An isoleucine on a beta strand of the curli assembly protein CsgC, from Hyphomicrobiales, offered a binder two things at once: a backbone to hydrogen-bond with and a hydrophobic side chain to lean against. Our starting design, a minibinder of 85 residues, used both.

Here is the target: MRHAAALLVGLAAACGAGDAVAQDGGAVATPSIAIVPTEAGVQITASAVGLGVAEIEGSVEIDRTGGSGTVTTRQNRTLKLSAGQSQDIARTALSLAKGDRISIRVVLRQGGRVVGKAEVSSGEP

And here is the starting binder: MEFEFRARDNIFRVDDPEKNFSGEKSGDVLSLEGRREAIVIAAPDDDGFVDIYLFEYDPKGRLAVRFYSVPADAREKLLRIILRQ

Every structure and every rise or fall in binding that I describe was computed, and none was checked by experiment.

That isoleucine was target Ile35. The binder's seventh strand ran beside it, with Val65 and Phe67 making backbone hydrogen bonds to target Ile35 and Ile33. The binder's first strand paired with target Ser121 and Gly123, and its helix rested against target Leu51. Each round made swaps in the best binder so far, which I'll call the incumbent.

Round one examined E4Q/L78R, and the prediction was a large loss in binding relative to the incumbent. Binder Glu4 had formed a salt bridge with target Arg101, and Leu78 had rested on target Thr30 and Leu51. The variant could not be placed reliably, so either the missing charge or the new one in a packed spot may have been responsible.

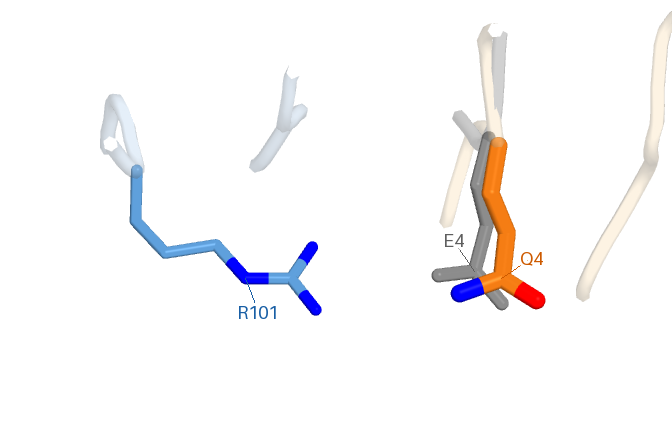
E4Q is shown near target Arg101, with the old side chain gray, the new one orange and target residues blue. Here and below, any dashes link polar atoms that lie close in one sampled model; the text follows the consensus of the predictions, so the two can differ.

In round two, V65A/L78E lost heavily to the incumbent on predicted affinity. Again no dependable complex emerged. Alanine could in principle keep Val65's backbone bond to target Ile35, but it favors strands less, and glutamate put a charge where leucine had met the target's Leu51.

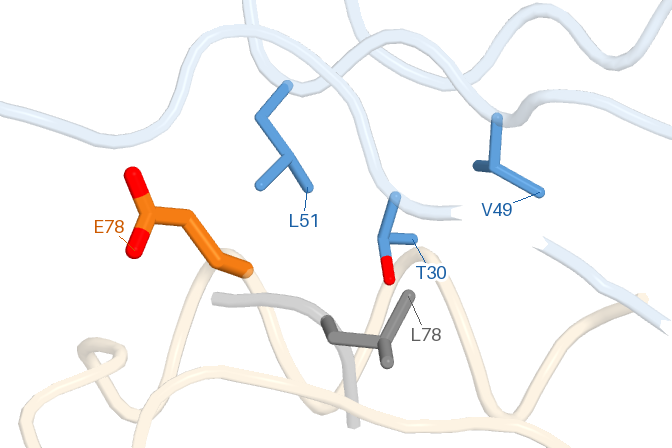
L78E is shown with target Thr30, Val49 and Leu51.

A74G/K77P, in round three, was predicted to be unfavorable for binding. Binder Lys77 had lain against target Leu51 and hydrogen-bonded to its backbone, whereas proline only grazed it, and the binder shifted. Position 74 made little contact before or after. Both new residues tend to destabilize helices, which may have added to the cost.

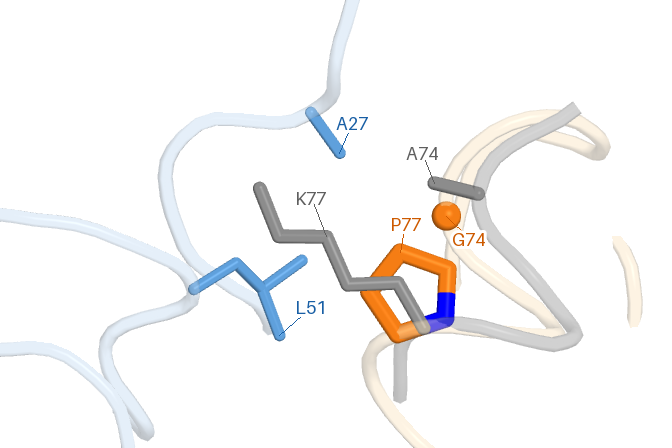
K77P and A74G are shown with target Ala27 and Leu51.

After P71K/L78Q in round four, the computed affinity was far lower. Binder Pro71 had sat against target Ala27, and Leu78 against target Thr30 and Leu51. Two nonpolar contacts thus passed to flexible polar residues, plausibly a poor trade, though there was no trustworthy structure to inspect.

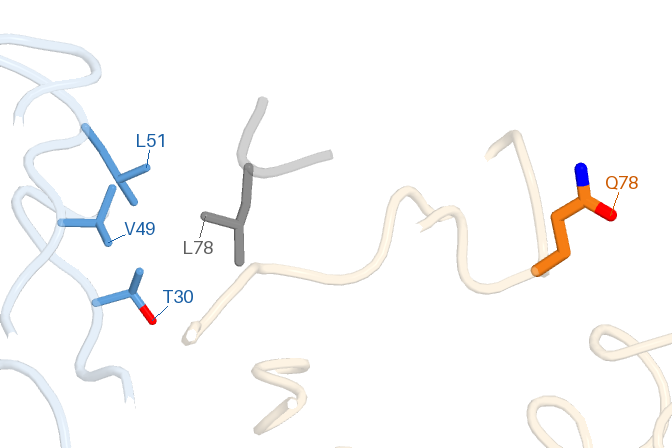
L78Q appears beside target Thr30, Val49 and Leu51.

In round five, R62Y/F67M seemed to disfavor the modelled complex relative to the incumbent. Tyrosine kept Arg62's contact with target Pro37 but gave up the salt bridge to Glu39. In a shifted pose, methionine still reached target Ile33 and Val120 but missed Ala118. Losing either the charge pair or the ring could explain the result.

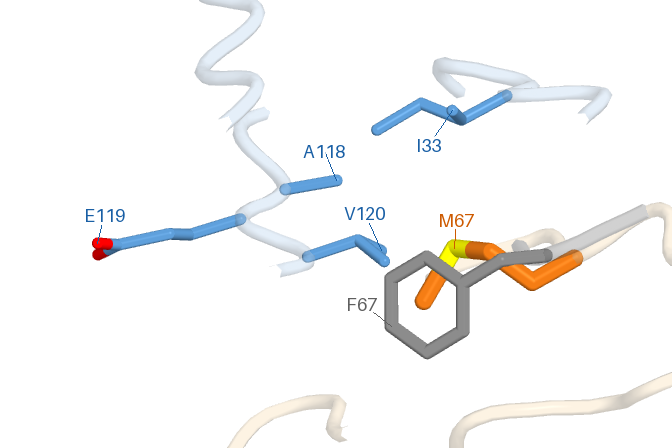
F67M is shown among target Ile33, Ala118, Glu119 and Val120.

The predicted effect of K77Q/R84S, in round six, was about neutral, so the incumbent stayed. Glutamine reproduced both of lysine's interactions with target Leu51, suggesting that they needed no positive charge. Binder position 84 had no lasting contact in either form.

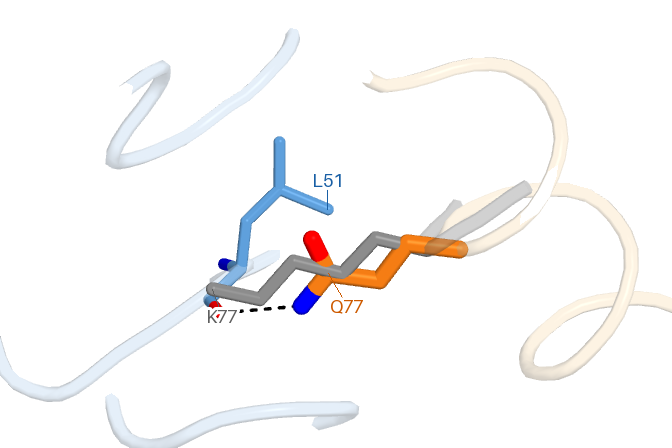
K77Q is shown beside target Leu51.

Round seven tested R66S/A74V, and predicted binding fell far below the incumbent's. Binder Arg66 had hydrogen-bonded to target Ser32 and lain across Ala34, a reach that serine probably could not match. Valine is also less comfortable in a helix than alanine. Without a credible pose, both remained conjectures.

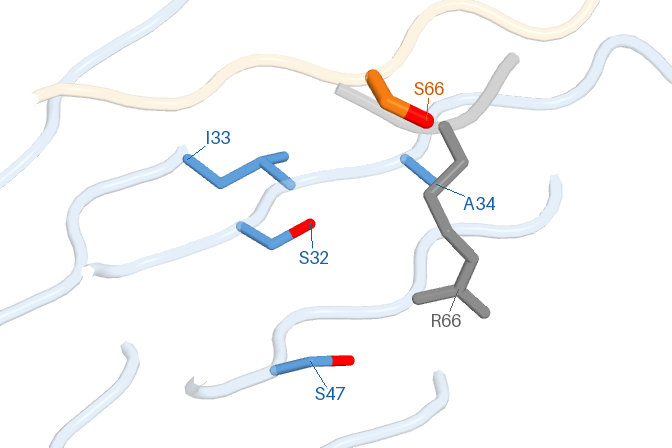
R66S is shown with target Ser32, Ile33, Ala34 and Ser47.

In round eight, I41T/F67Y won on predicted affinity and became the incumbent. Tyrosine kept phenylalanine's backbone bond to target Ile33 and its packing on Ala118 and Val120, though not on Ile33 itself. The pose shifted, bringing binder Phe12 onto target Ile35 and binder Val14 onto target Ile35 and Pro37. That wider hydrophobic contact may explain the gain. Binder position 41 made no steady contact, but I can't exclude an indirect contribution.

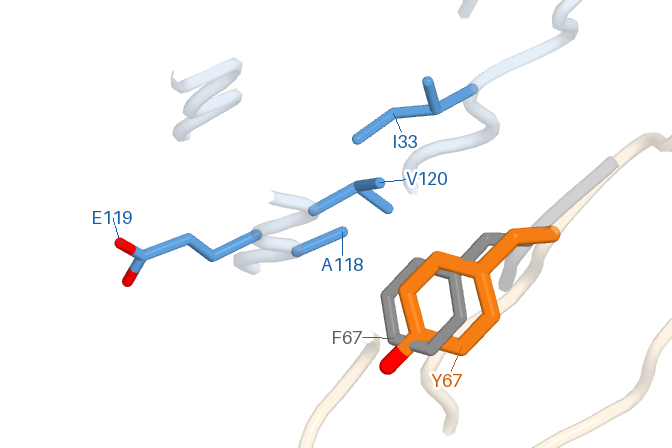
F67Y is shown among target Ile33, Ala118, Glu119 and Val120.

Y68F/L78N, in round nine, was computed to be strongly unfavorable. Binder Tyr68 had pressed against target Ser32, which phenylalanine only brushed. Binder Leu78 had by now covered target Thr30, Val49 and Leu51, while asparagine hardly reached Leu51. The binder moved, with thinner packing at both sites.

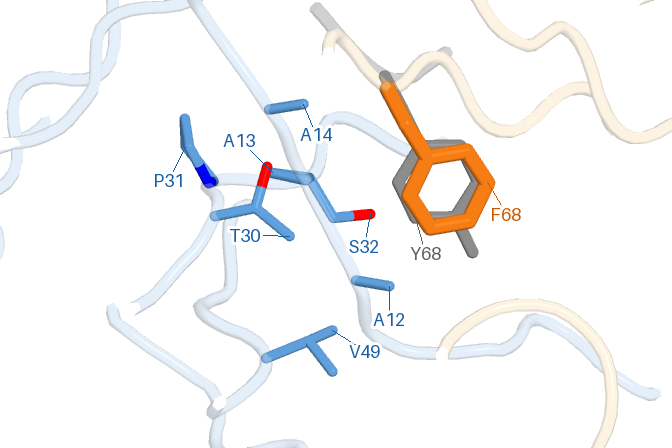
Y68F is shown with target Ala12, Ala13, Ala14, Thr30, Pro31, Ser32 and Val49.

After S69K/L83R in round ten, the expected affinity was higher, and both swaps were carried forward. Lysine preserved serine's backbone hydrogen bond to target Thr30 and also reached Ala118, so one residue now touched both target segments. That seems a reasonable source of the gain, although binder Arg83, with no steady target contact, may have helped indirectly.

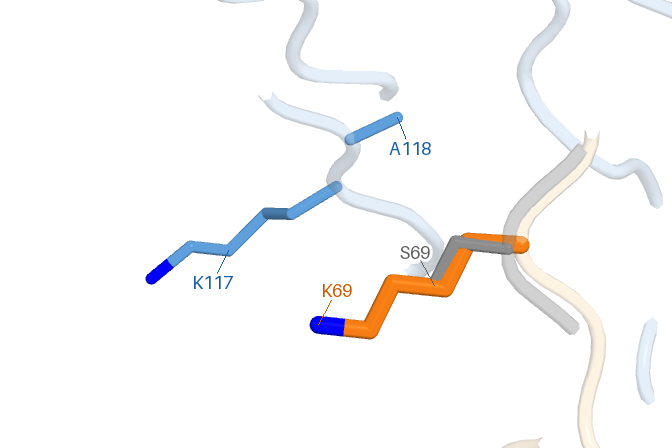
S69K is shown near target Lys117 and Ala118.

In round eleven, F49Y/R66K appeared in the calculation to disfavor complex formation. Lysine retained arginine's charge and its contact with target Ala34, but lost the hydrogen bond to Ser32. The new binder Tyr49 merely skimmed target Val115. Perhaps position 66 needed arginine's shape as well as its charge.

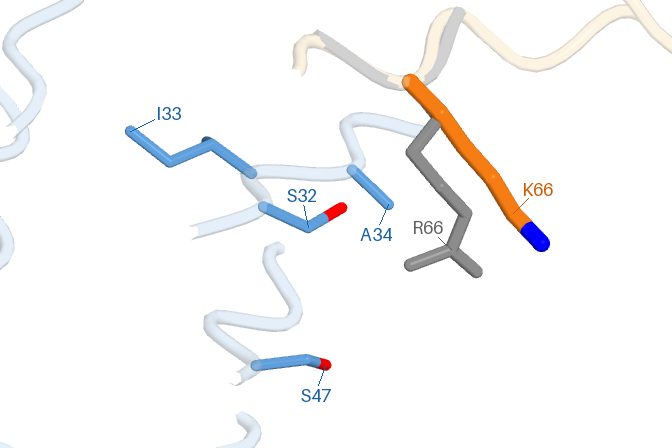
R66K is shown with target Ser32, Ile33, Ala34 and Ser47.

The effect of Y67Q/L78Y on predicted binding, in round twelve, was sharply negative. One swap took the aromatic ring off target Ala118 and Val120, and the other put a bulky ring where leucine had met target Thr30. No convincing arrangement was found, so a gap at one site and crowding at the other are only inferences.

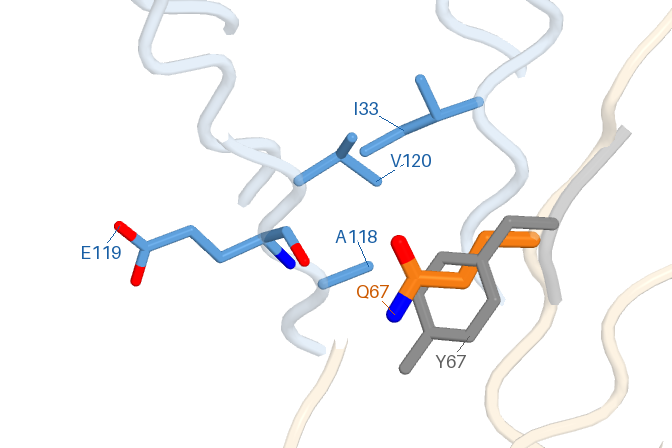
Y67Q appears among target Ile33, Ala118, Glu119 and Val120.

Round thirteen examined F12V/P71I, and the result was a large computed loss against the incumbent. Binder Phe12 had touched target Ile35, and Pro71 had touched target Ala27. Valine may have been too short, or the proline's rigidity may have been missed, but the variant's placement was too uncertain to tell.

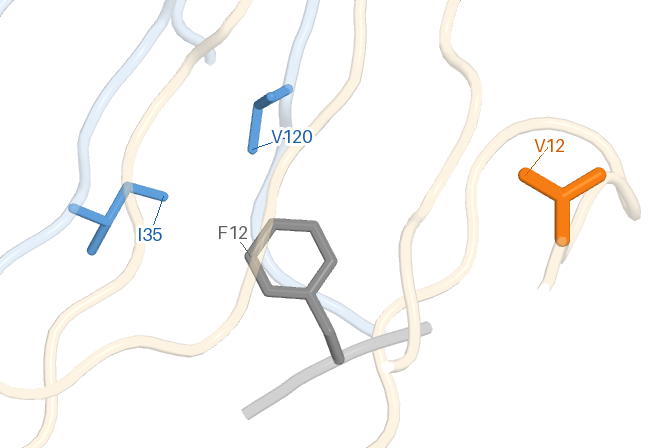
F12V is shown with target Ile35 and Val120.

In round fourteen, Y68G/P71V lost by a wide margin on modelled affinity. Valine maintained proline's contact with target Ala27, while glycine gave up tyrosine's packing on target Ser32 and the pose changed. I suspect the glycine more, since it both removes a side chain and loosens a strand.

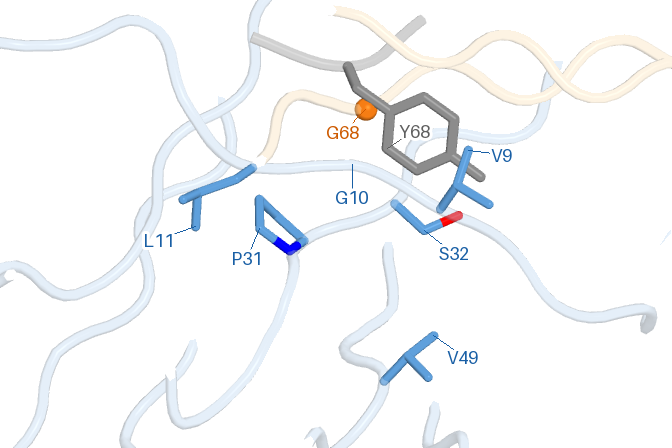
Y68G is shown with target Val9, Gly10, Leu11, Pro31, Ser32 and Val49.

F5L/Y68T, in round fifteen, was predicted to be very unfavorable for binding. Yet leucine kept Phe5's contacts with target Ile35 and Val120, and threonine stayed on target Ser32 while adding hydrogen bonds to Thr30 and Pro31. Binder Lys69 did lose its bond to target Thr30, and binder Ile81 left target Val49, but the contacts don't readily explain so large a drop.

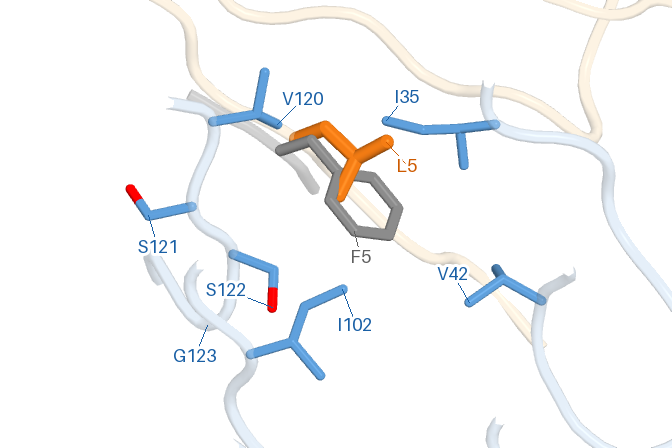
F5L is shown among target Ile35, Val42, Ile102, Val120 and Ser122.

After D15G/K77Q in round sixteen, predicted affinity rose, and this variant took over as incumbent. Glutamine held target Leu51 as lysine had, while glycine largely withdrew from Asp15's contact with target Pro37. Elsewhere, binder Phe3 gained target Gly41 and Val42, and binder Val70 gained target Thr30. Since K77Q had earlier been part of a tie, the glycine may have let the binder settle, but the background differed and neither swap was tested alone.

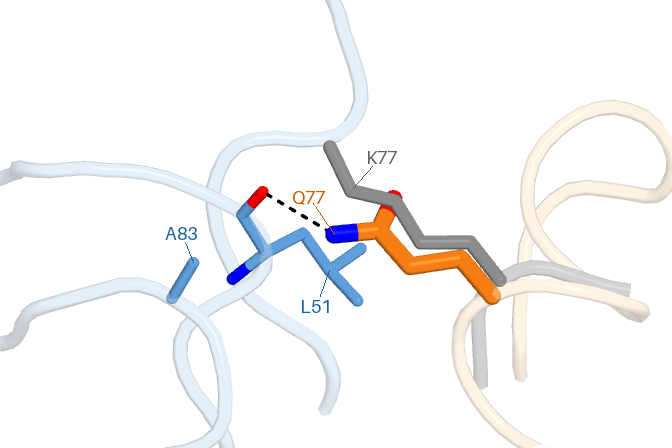
K77Q is shown with target Leu51 and Ala83.

In round seventeen, F12L/R66Y seemed to weigh heavily against the modelled complex. Binder Phe12 had spanned target Ile35 and Val120, and leucine held neither. Tyrosine stayed on target Ala34 but lacked arginine's hydrogen bond to Ser32. Either loss could have mattered.

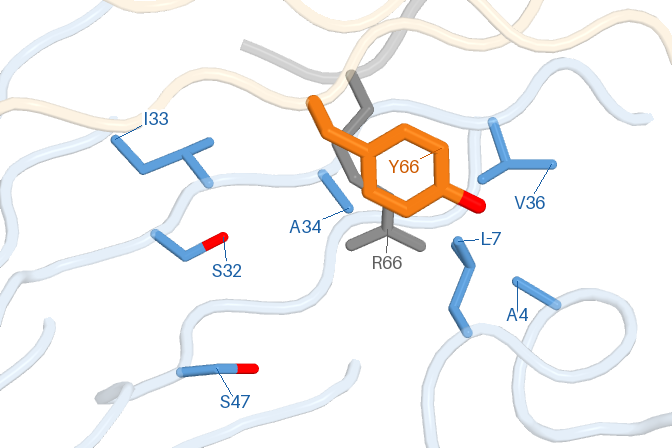
R66Y is shown with target residues including Ser32, Ile33, Ala34, Val36 and Ser47.

The computed effect of F5L/K60S, in round eighteen, was strongly negative. Serine abolished Lys60's salt bridge with target Glu39. Leucine still touched target Ile35, Ile102 and Val120, and even added Ser122. Both variants containing F5L had now fared badly, hinting that leucine could touch the same residues without filling the space as the ring did.

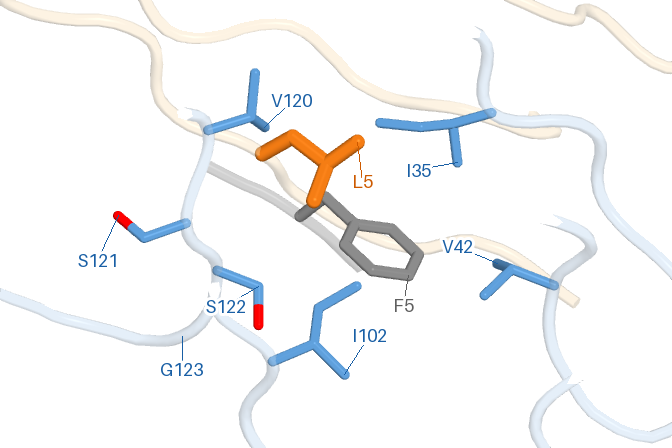
F5L appears with target Ile35, Val42, Ile102, Val120 and Ser122.

Round nineteen tested A38R/F49Y, and the prediction was rough parity with the incumbent, which was kept. Neither position had a persistent target contact before or after. This tolerance of F49Y pointed toward R66K as the trouble in round eleven. However, binder Arg66 lost its hydrogen bond to target Ser32 here without evident cost, so that bond alone was unlikely to be the explanation.

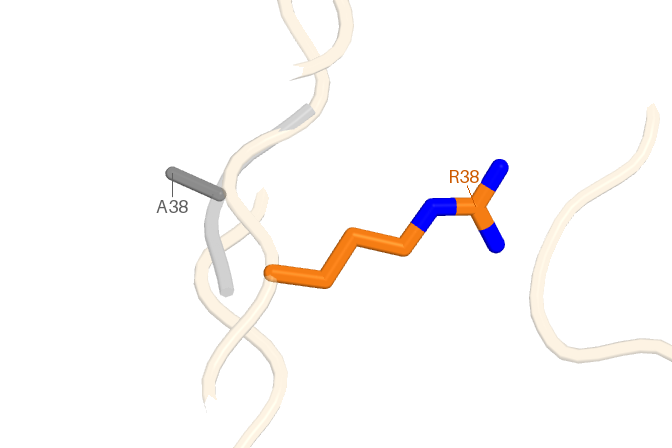
A38R is shown with no target residue near enough to be drawn.

The best design overall was therefore the one from round sixteen. It carried D15G/I41T/F67Y/S69K/K77Q/L83R, had a confidently modelled interface, and was predicted to bind far better than the start.

Here is its sequence: MEFEFRARDNIFRVGDPEKNFSGEKSGDVLSLEGRREAIVTAAPDDDGFVDIYLFEYDPKGRLAVRYYKVPADAREQLLRIIRRQ

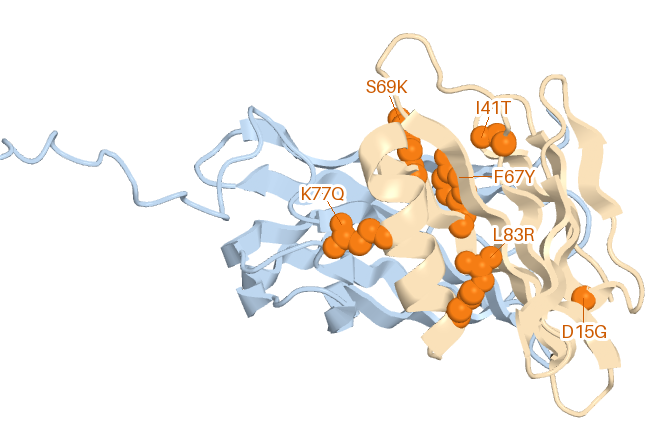
The final complex is shown with the target pale blue, the binder pale orange and the side chains that differ from the start as orange spheres.

So what did this target want from a binder? The predictions favored backbone pairing along two stretches, with binder positions 65 and 67 against target Ile35 and Ile33, and binder positions 4 and 6 against target Gly123 and Ser121. Between those stretches they favored aromatic side chains, with binder Phe5, Phe12 and Tyr67 covering the hydrophobic surface around target Ile35 and Val120.

Around that core, the favored binder had Arg66 over target Ala34, Tyr68 on target Ser32 and Val49, a long Lys69 reaching target Ala118, and Pro71 on target Ala27. It also kept Lys60 opposite target Glu39. In its helix, Leu78 packed against target Thr30, and either lysine or glutamine at position 77 could hydrogen-bond to the backbone of target Leu51.

The predictions argued against shrinking the interface aromatics, giving up salt bridges to target Glu39, putting proline and glycine in the helix, or replacing binder Arg66 or Pro71. Every variant that replaced binder Leu78, whether with a charged, polar or aromatic residue, fared far worse. Because the swaps always came in pairs, I would put most trust in the preferences that recurred with different partners.